# Mutating an antibody Fv against thioredoxin domain-containing protein 17

The target, thioredoxin domain-containing protein 17: MRLQELLSEIDRNAGKNIFIYFTGSKDKDGKSWCPDCNVADPVITDCATKLPEDSVLIRCEVGDRPTWKDPNNEYRKHDKLRLTCVPTLIKWGTQQRLNDVQCGKRDLVEMLLES

The starting Fv: VH: EVQLVESGGGLVQPGGSLRLSCAASGFTFSKFDMNWVRQAPGKGLEWVGEIESPINGGTTHYAESVKGRFTISRDDSKNSLYLQMNSLKTEDTAVYYCARLSYDYGDPDDPEYYKHPWGQGTTVTVSS VL: DIVMTQTPLSLSVTPGQPASISCKSSQSLLASNGKQMLNWVLQKPGQSPQRLIYEASFRDSGVPDRFSGSGSGTDFTLKISRVEAEDVGVYYCMQDYNDPTFGQGTKLEIK

This is the structural model for those sequences.
């Protein structure tokens, strides 16, 4: 997903509680180059099915390993994102976020999504 | 001036252990992934492993030939990279280099991201 | 692991003549951001390795313009337009698409 597509999706959901899940891109077999993303993806997917109607989770794939490690990566540079790891889960419009290890922990994910 | 200086090489018997160090200076060490590369006598370069900067998650990766026997660590407060080598084999005999091999996370306008230093190497000999 | 195959493994060149080294990867090195994750490294006699070319075609600082890299996907070439005595050494291609791997090296000698 490109940054401009993400920003458009955020605008379309104005008025909702918006959560954004940043993760490494997957191959045709559904596996990511990012080990922590492979751990977190099923947890995030399951928790997202339980979101109330006034909340939305936007899945944002940041690219393959070289694209993520590129210093010019748009998700690292954006003033309101400033990502340092994948996976990352944020509550948009707040400073609340989970880092790569935390995204694999169901209790922490549920806590952020219910905030 | 950007420098990487390896130390800790020596002669060791098969099955033994050895710890290599790499002292970094002239750049912000904690911003960068660090690599070990080795070269057996008369042979080509072989990647040994990587430790990511804390910013990139601090994960370690190893070549299959050393997995389970070698451990890479770093101490960012001392600008130091380490390679713990256990269960050494004769085929581990090589010059060991520390190096920055690829782009790392950071500000693209920072000239540090375009420097890819290699150390001078330290020699490990595994022989009975 | 991404396998890197270099040809030739040895090259003997008359000074002033061109040289060309091929590198093939077992999978595409094209990243989703459009960059080719292929590097060329030179090890001169008695010295540590040093990078010459990154992203398949960009010269590092201080590398003479007689060195040029080209290629995309799985096929890459390093060219030296006019070989000089100081170019002697072993040339390696290296990918950094994933955990780094090196080609076998190409030894360049002067005839």
């Amino acid at each position: 997903m490109r940054l401009q597509e993400l920003l458009s999706e955020i605008d379309r959901n104005a008025g909702k509680n918006i959560f954004i899940y940043f993760t490494g891109s997957k191959d045709k077999d559904g596996k990511s180059w990012c080990p922590d993303c492979n751990v977190a993806d099923p947890v995030i997917t399951d928790c997202a099915t339980k979101l109330p109607e006034d909340s939305v989770l936007i899945r944002c794939e940041v690219g393959d390993r070289p694209t993520w490690k590129d210093p010019n990566n748009e998700y690292r540079k954006h003033d309101k994102l400033r990502l340092t790891c994948v996976p990352t889960l944020i509550k948009w419009g707040t400073q609340q976020r989970l880092n790569d290890v935390q995204c694999g922990k169901r209790d922490l994910v549920e806590m952020l999504l219910e905030s | 001036e950007v420098q990487l200086v390896e130390s800790g090489g020596g002669l060791v018997q098969p099955g033994g252990s050895l710890r290599l160090s790499c002292a970094a200076s002239g750049f912000t060490f904690s911003k960068f992934d660090m690599n070990w590369v080795r070269q057996a006598p008369g042979k080509g370069l072989e990647w040994v492993g990587e430790i990511e900067s804390p910013i990139n998650g601090g994960t370690t990766h190893y070549a299959e030939s050393v997995k389970g026997r070698f451990t890479i660590s770093r101490d960012d407060s001392k600008n130091s990279l380490y390679l713990q080598m256990n269960s050494l084999k004769t085929e581990d005999t090589a010059v060991y280099y520390c190096a920055r091999l690829s782009y790392d996370y950071g500000d693209p306008d920072d000239p540090e991201y375009y420097k890819h230093p290699w150390g001078q190497g330290t020699t490990v000999t595994v022989s009975s | 692991d991404i396998v890197m195959t270099q040809t030739p493994l040895s090259l003997s060149v008359t000074p002033g003549q061109p040289a060309s080294i091929s590198c093939k990867s077992s999978q595409s090195l094209l990243a989703s951001n459009g960059k080719q994750m292929l590097n060329w490294v030179l090890q001169k006699p008695g010295q540590s390795p040093q990078r010459l070319i990154y992203e398949a075609s960009f010269r590092d600082s201080g590398v003479p313009d007689r060195f040029s890299g080209s290629g995309s996907g799985t096929d890459f070439t390093l060219k030296i337009s006019r070989v000089e005595a100081e170019d002697v050494g072993v040339y390696y291609c290296m990918q950094d698409y994933n955990d780094p791997t090196f080609g076998q090296g190409t030894k360049l000698e002067i005839k």

Residues are numbered sequentially along each chain. Antibody residues carry the prefix VH or VL, and unprefixed residues belong to the target. All structures were modelled, and the effect of each mutation was inferred from those predictions rather than measured.

The site centred on a short target helix, R65 to K69, with its flanking loops and nearby R76. In the starting model, VH D33 formed a salt bridge with K69, and VH E50 with both R65 and K69. VH N56 hydrogen-bonded to R76, and VH Y103 rested on P71. VL A31, VL M37 and VL Y97 gathered around P66, while VL S32 and VL Y97 hydrogen-bonded to D64. Each candidate was made from, and compared with, the best design so far, called the incumbent.

1. The first candidate combined VH K31L with VL S32N. The lysine had no steady target contact, while the serine hydrogen-bonded to D64 and T67. Against the target, the candidate was predicted to perform better than the starting Fv, and it became the incumbent. VL N32 lay against D64 and T67, bonding to both through its backbone and also to the backbone of D64, and VH E52 gained a salt bridge with R65. Since VH L31 made no steady contact, the asparagine's closer fit seemed the likelier cause, although it was not tested alone.

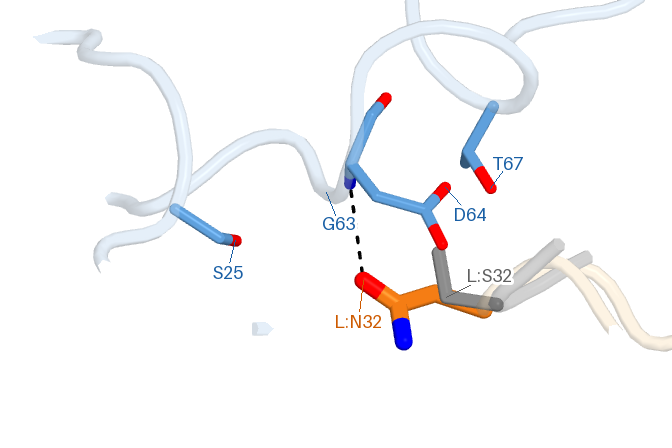
VL S32N near S25, G63, D64 and T67, with the old side chain gray, the new one orange and target residues blue. Each close-up shows one of several predicted models, with close polar atoms joined by dashes; a bond that most other predictions lack is treated as absent in the text.

2. VH G106I and VL A31Y replaced a glycine that grazed P71 and an alanine seated against P66. The short version: likely far worse binding, so the incumbent stood. The antibody could not be placed on the target with confidence. A tyrosine may have been too large for the space beside P66, or isoleucine may have restricted the CDR-H3 backbone.

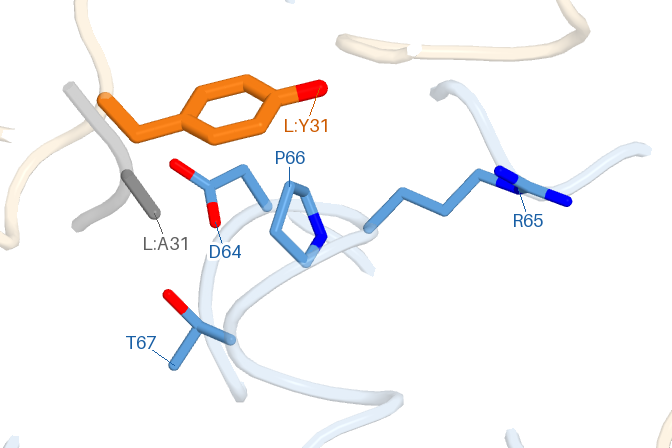
VL A31Y beside D64, R65, P66 and T67.

3. VH I55L and VH N56E altered CDR-H2, where the isoleucine brushed R76 and T84 and the asparagine hydrogen-bonded to R76. Predicted binding after these mutations was improved, and both were carried forward. VH E56 formed a salt bridge with R76, while VH L55 only skimmed T84. Giving the arginine a charged partner in place of a neutral one plausibly accounted for the gain.

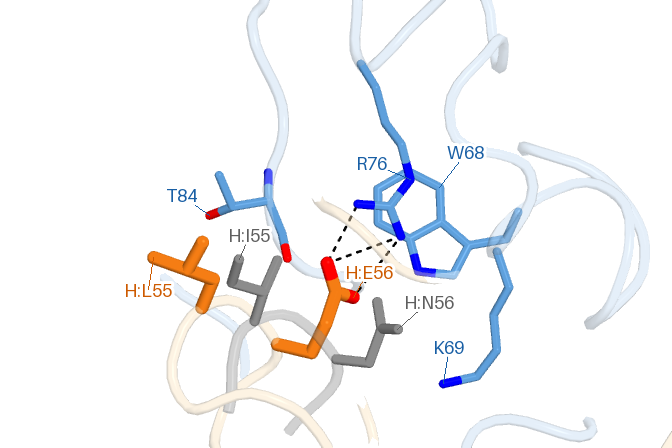
VH N56E and VH I55L with W68, K69, R76 and T84.

4. VL A31K and VL N98K changed the alanine against P66 and an asparagine at the edge of R65. The candidate was predicted to perform far worse than the incumbent and was dropped. No reliable arrangement of the complex emerged. Crowding at P66 and repulsion between VL K98 and R65 were both possible causes.

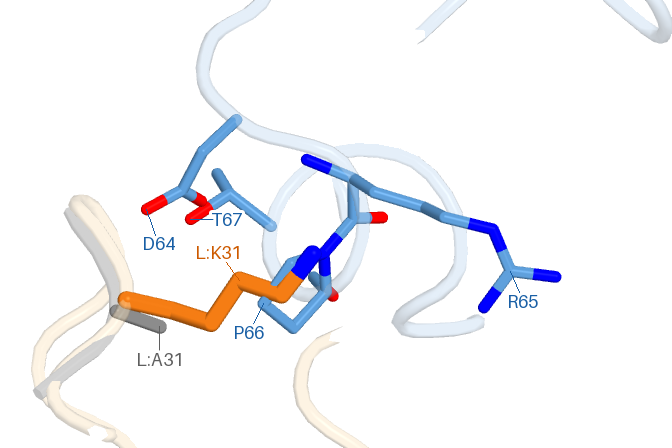
VL A31K laid onto the earlier design's pose, near D64, R65, P66 and T67.

5. VH Y114T was paired with VL N33Q. The tyrosine had no steady contact, whereas the asparagine lay against T67, bonded to it through the backbone and hydrogen-bonded to D70. In short, binding was likely worse, and neither mutation was kept. VL Q33 bonded to T67 and the backbone of P66 but no longer to D70, and VH Y105 replaced VH Y113 against P71. The longer amide may have overshot D70, or the threonine may have unsettled CDR-H3.

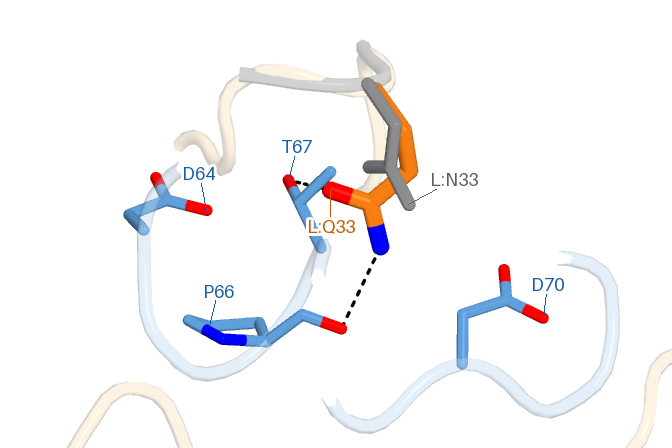
VL N33Q with D64, P66, T67 and D70.

6. VH Y105W and VL Q36N replaced a tyrosine that hydrogen-bonded to K69 and leaned on R76, and a glutamine without lasting contact. Predicted binding was essentially unchanged, and the incumbent remained. VH W105 covered R76 and T84 but made no bond to K69, while VH E56 left its salt bridge with R76 to rest against K69. The broader packing perhaps just offset the lost polar contacts.

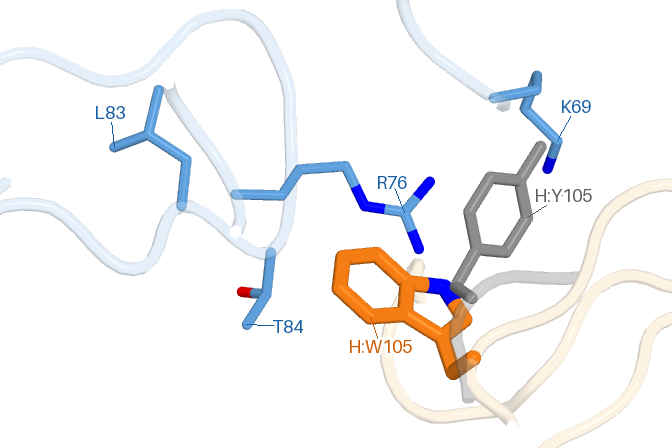
VH Y105W among K69, R76, L83 and T84.

7. VH L55T changed the leucine that skimmed T84, and VL N32S reverted the asparagine that lay against D64 and bonded to its backbone. In the model, this candidate performed worse than the incumbent and was set aside. VH T55 still skimmed T84, and the serine hydrogen-bonded to D64 and T67 without the asparagine's packing. Together with candidate 1, this suggested that a close fit against D64 mattered, although the threonine could have contributed.

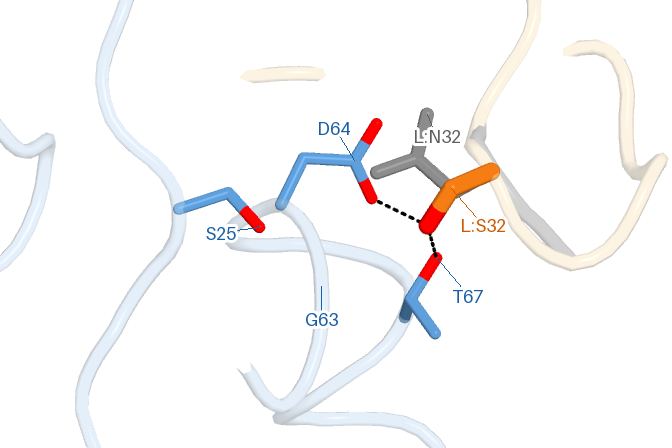
VL N32S near S25, G63, D64 and T67.

8. VH Y105Q and VL N98D exchanged the tyrosine touching K69 and R76 and the asparagine bordering R65. The short version: likely no change in binding, and no new incumbent. VH Q105 only grazed K69 and P71, and VL D98 formed no salt bridge with R65. The tyrosine's contacts appeared dispensable, unless the added negative charge had compensated for them.

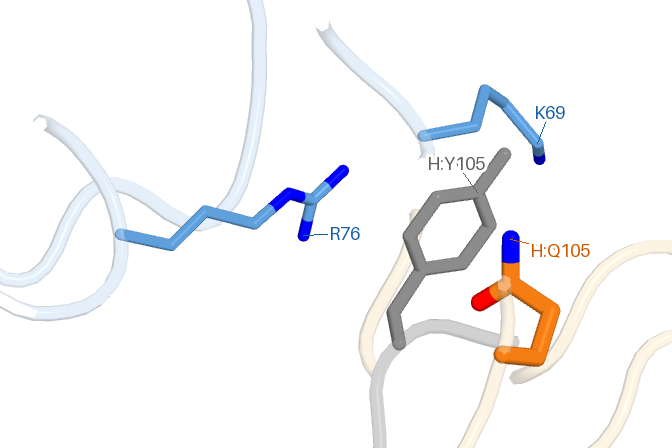
VH Y105Q with K69 and R76.

9. VH E50W and VH Y113I replaced a glutamate paired with R65 and a tyrosine resting on P71. Binding afterwards was computed to be about the same, and the pair was not adopted. VH W50 lay against R65, VH I113 kept the contact with P71, and VH Y114 joined it there. New packing may have made up for the missing salt bridge.

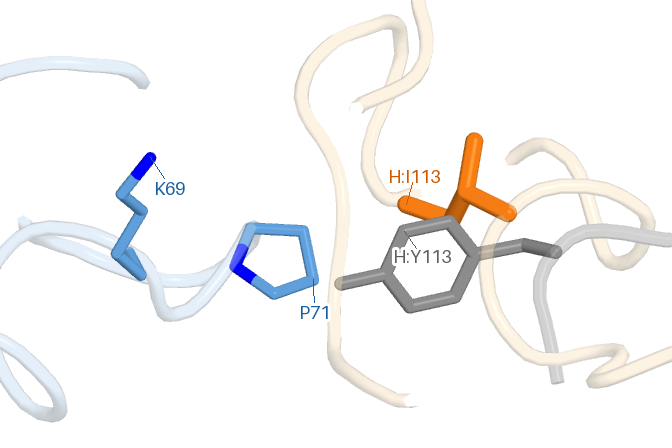
VH Y113I beside K69 and P71.

10. VL A31R and VL N32K altered the alanine against P66 and the asparagine that held D64 and T67. Against the target, the candidate was expected to perform far worse than the incumbent and was discarded. Its placement was too uncertain for contacts to be read. Although acidic D64 was close by, this part of CDR-L1 probably lacked room for long basic side chains.

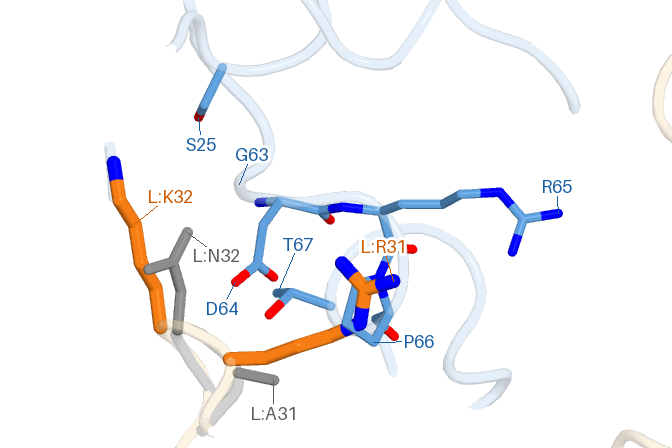
VL N32K and VL A31R laid onto the earlier design's pose, near D64, R65, P66 and T67.

11. VH D104G was combined with VH Y105W. The aspartate lightly touched K69 and P71, and the tyrosine engaged K69 and R76. Predicted binding was improved, and this candidate became the incumbent. VH W105 spread across W68, R76 and T84, while VH G104 brushed P71 and R76. VH E56 again exchanged its R76 salt bridge for contact with K69, and VH Y113 left P71. The same tryptophan had brought no gain in candidate 6, so the flexible glycine may have let the ring settle further in and reach W68.

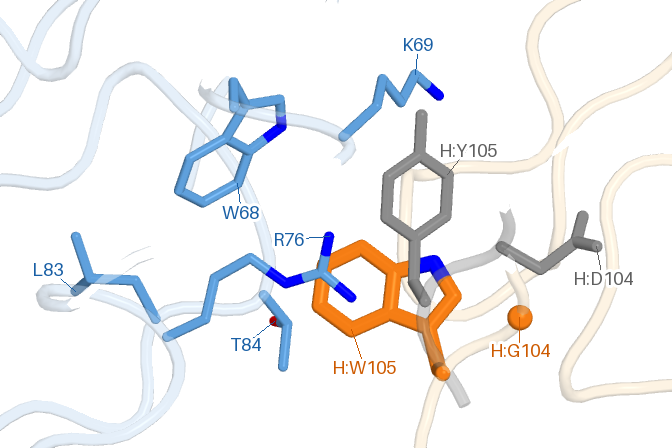
VH Y105W and VH D104G with W68, K69, R76, L83 and T84.

12. VH Y103S and VL Y97V replaced two tyrosines. The first rested on P71, and the second lay across D64 and P66 and hydrogen-bonded to D64. In brief, binding was likely far worse, and the incumbent stood. VH S103 still met P71, but VL V97 scarcely reached P66 and had no contact with D64. A hydrogen bond from VL N32 to D64 and a salt bridge from VH E52 to K69 also disappeared. The contacts pointed to the VL tyrosine as the greater loss.

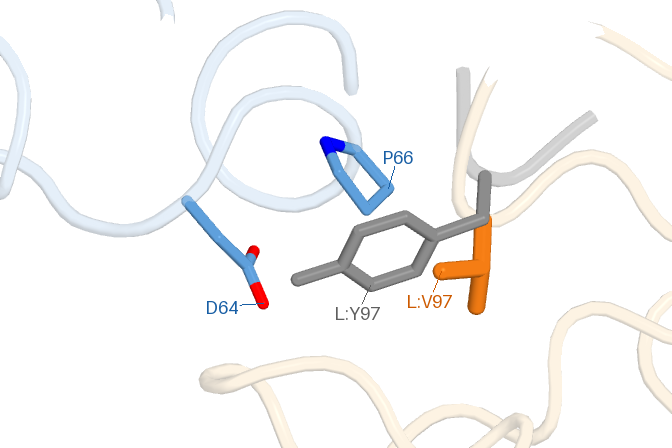
VL Y97V beside D64 and P66.

13. VL F58K and VL P100I changed residues in CDR-L2 and CDR-L3 that had no steady target contact. The candidate was predicted to perform on par with the incumbent and was not retained. Neither new side chain engaged the target, which probably explained the lack of effect.

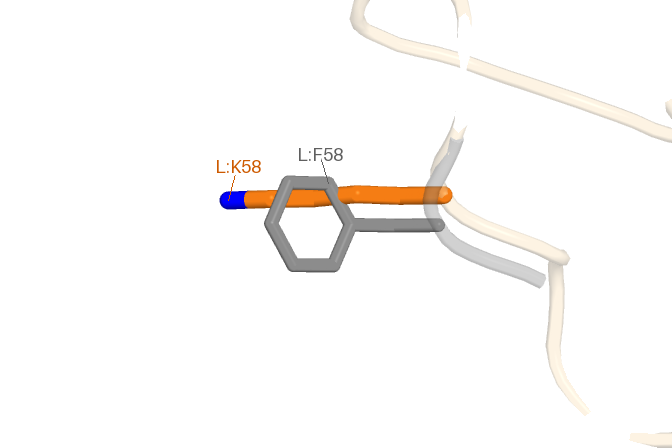
VL F58K, with no target residue close enough to be drawn.

14. VL Q36N was next paired with VL P100I, again at positions without lasting contact. The short version: likely no change in binding, so the incumbent remained. Both replacements stayed out of the interface, consistent with their apparent neutrality in candidates 6 and 13.

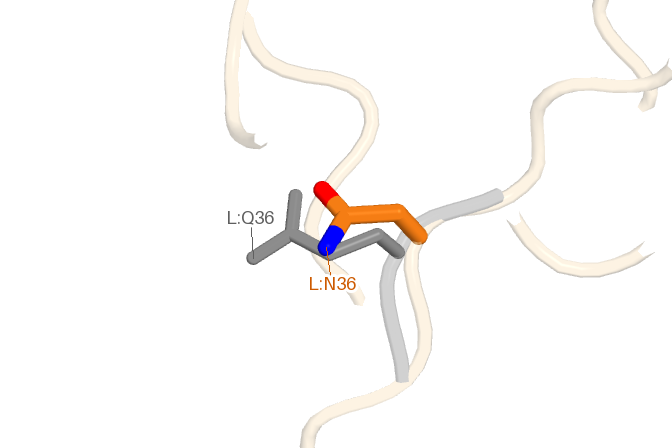
VL Q36N, with no target residue near enough to appear.

15. VH F32Y and VH S53V altered CDR-H1 and CDR-H2 residues that did not consistently touch the target. Modelled binding was about the same, and neither was carried forward. The new residues made no steady contact either. VH L55 settled onto T84 while VH E56 lost its packing against K69, shifts that may have cancelled out.

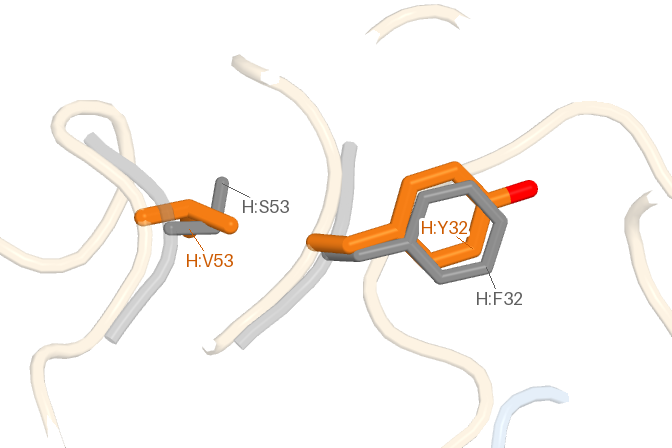
VH F32Y and VH S53V, with no target residue within drawing range.

16. VL N33S and VL Y97P replaced the asparagine bonded to T67 and D70 and the tyrosine spanning D64 and P66. This candidate was predicted to perform far worse than the incumbent and was rejected. VL S33 kept T67 but lost D70, and VL P97 kept P66 but lost D64, although VL N32 gained packing against T67. As in candidate 12, losing the tyrosine's hold on D64 was a likely cause, perhaps compounded by the missing bond to D70.

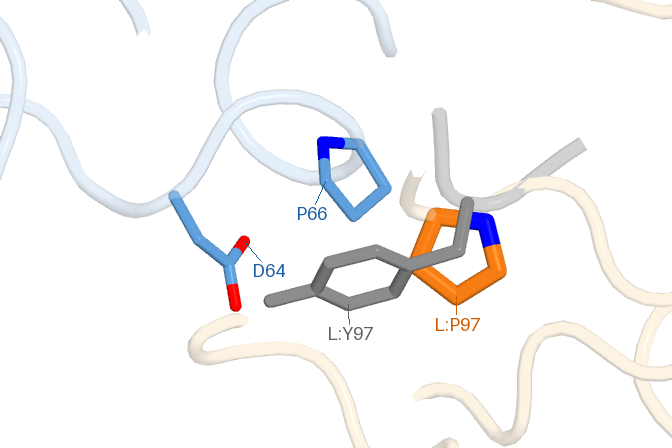
VL Y97P beside D64 and P66.

17. VL A31Y and VL N33L changed the alanine against P66 and the asparagine engaging T67 and D70. In short, binding was likely far worse, and the incumbent was kept. The model gave no dependable placement. Leucine could not have supplied a side-chain hydrogen bond to D70, but the feature shared with candidates 2, 4 and 10 was a large residue at VL position 31, which suggested crowding at P66.

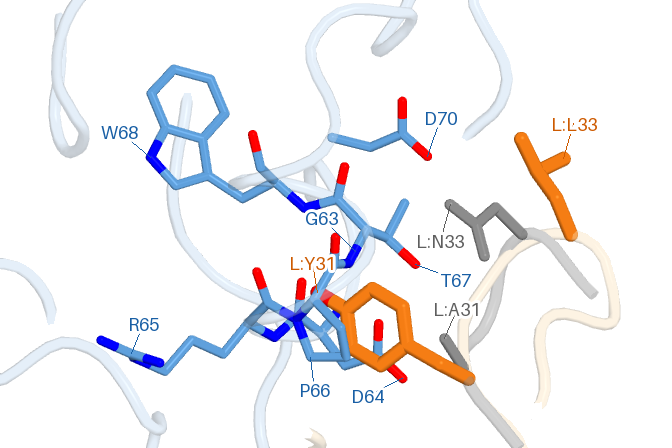
VL A31Y and VL N33L laid onto the earlier design's pose, near D64, P66, T67 and D70.

The best design was candidate 11, which carried VH K31L, VH I55L, VH N56E, VH D104G, VH Y105W and VL S32N. Its predicted binding was far better than that of the starting Fv, and its interface was modelled with moderate confidence.

The final Fv: VH: EVQLVESGGGLVQPGGSLRLSCAASGFTFSLFDMNWVRQAPGKGLEWVGEIESPLEGGTTHYAESVKGRFTISRDDSKNSLYLQMNSLKTEDTAVYYCARLSYGWGDPDDPEYYKHPWGQGTTVTVSS VL: DIVMTQTPLSLSVTPGQPASISCKSSQSLLANNGKQMLNWVLQKPGQSPQRLIYEASFRDSGVPDRFSGSGSGTDFTLKISRVEAEDVGVYYCMQDYNDPTFGQGTKLEIK

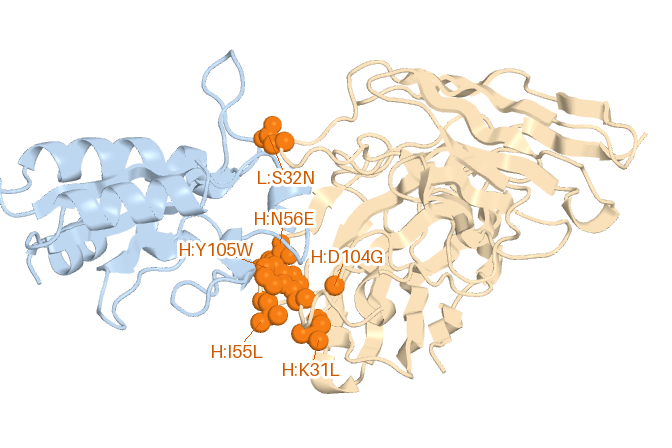
The whole final complex, with the target pale blue, the antibody pale orange and side chains that differ from the start as orange spheres.

On the VL side, the predictions favored a close fit around D64, P66 and T67. That meant a small alanine at VL 31, which shared P66 with VL M37, an asparagine at VL 32 against D64, and a tyrosine at VL 97 offering both a ring and a hydrogen bond. An asparagine at VL 33 linked T67 to D70, which also formed a salt bridge with VL K35.

On the VH side, they favored acidic residues facing R65 and K69, supplied in the final model by VH D33, VH E50, VH E52 and VH E56, although tryptophan was tolerated at VH 50. In CDR-H3 they favored a tryptophan at VH 105, preceded by glycine, covering W68, R76 and T84, with the rings of VH Y103, VH P108 and VH Y114 around P71.

The changes to avoid were enlarging VL A31 and replacing VL Y97, since every candidate that did either had far worse predicted binding. Substitutions that gave up the bond from VL N33 to D70 also accompanied predicted losses. Because mutations always came in pairs, these preferences rested on recurring patterns and modelled contacts rather than on tests of single residues.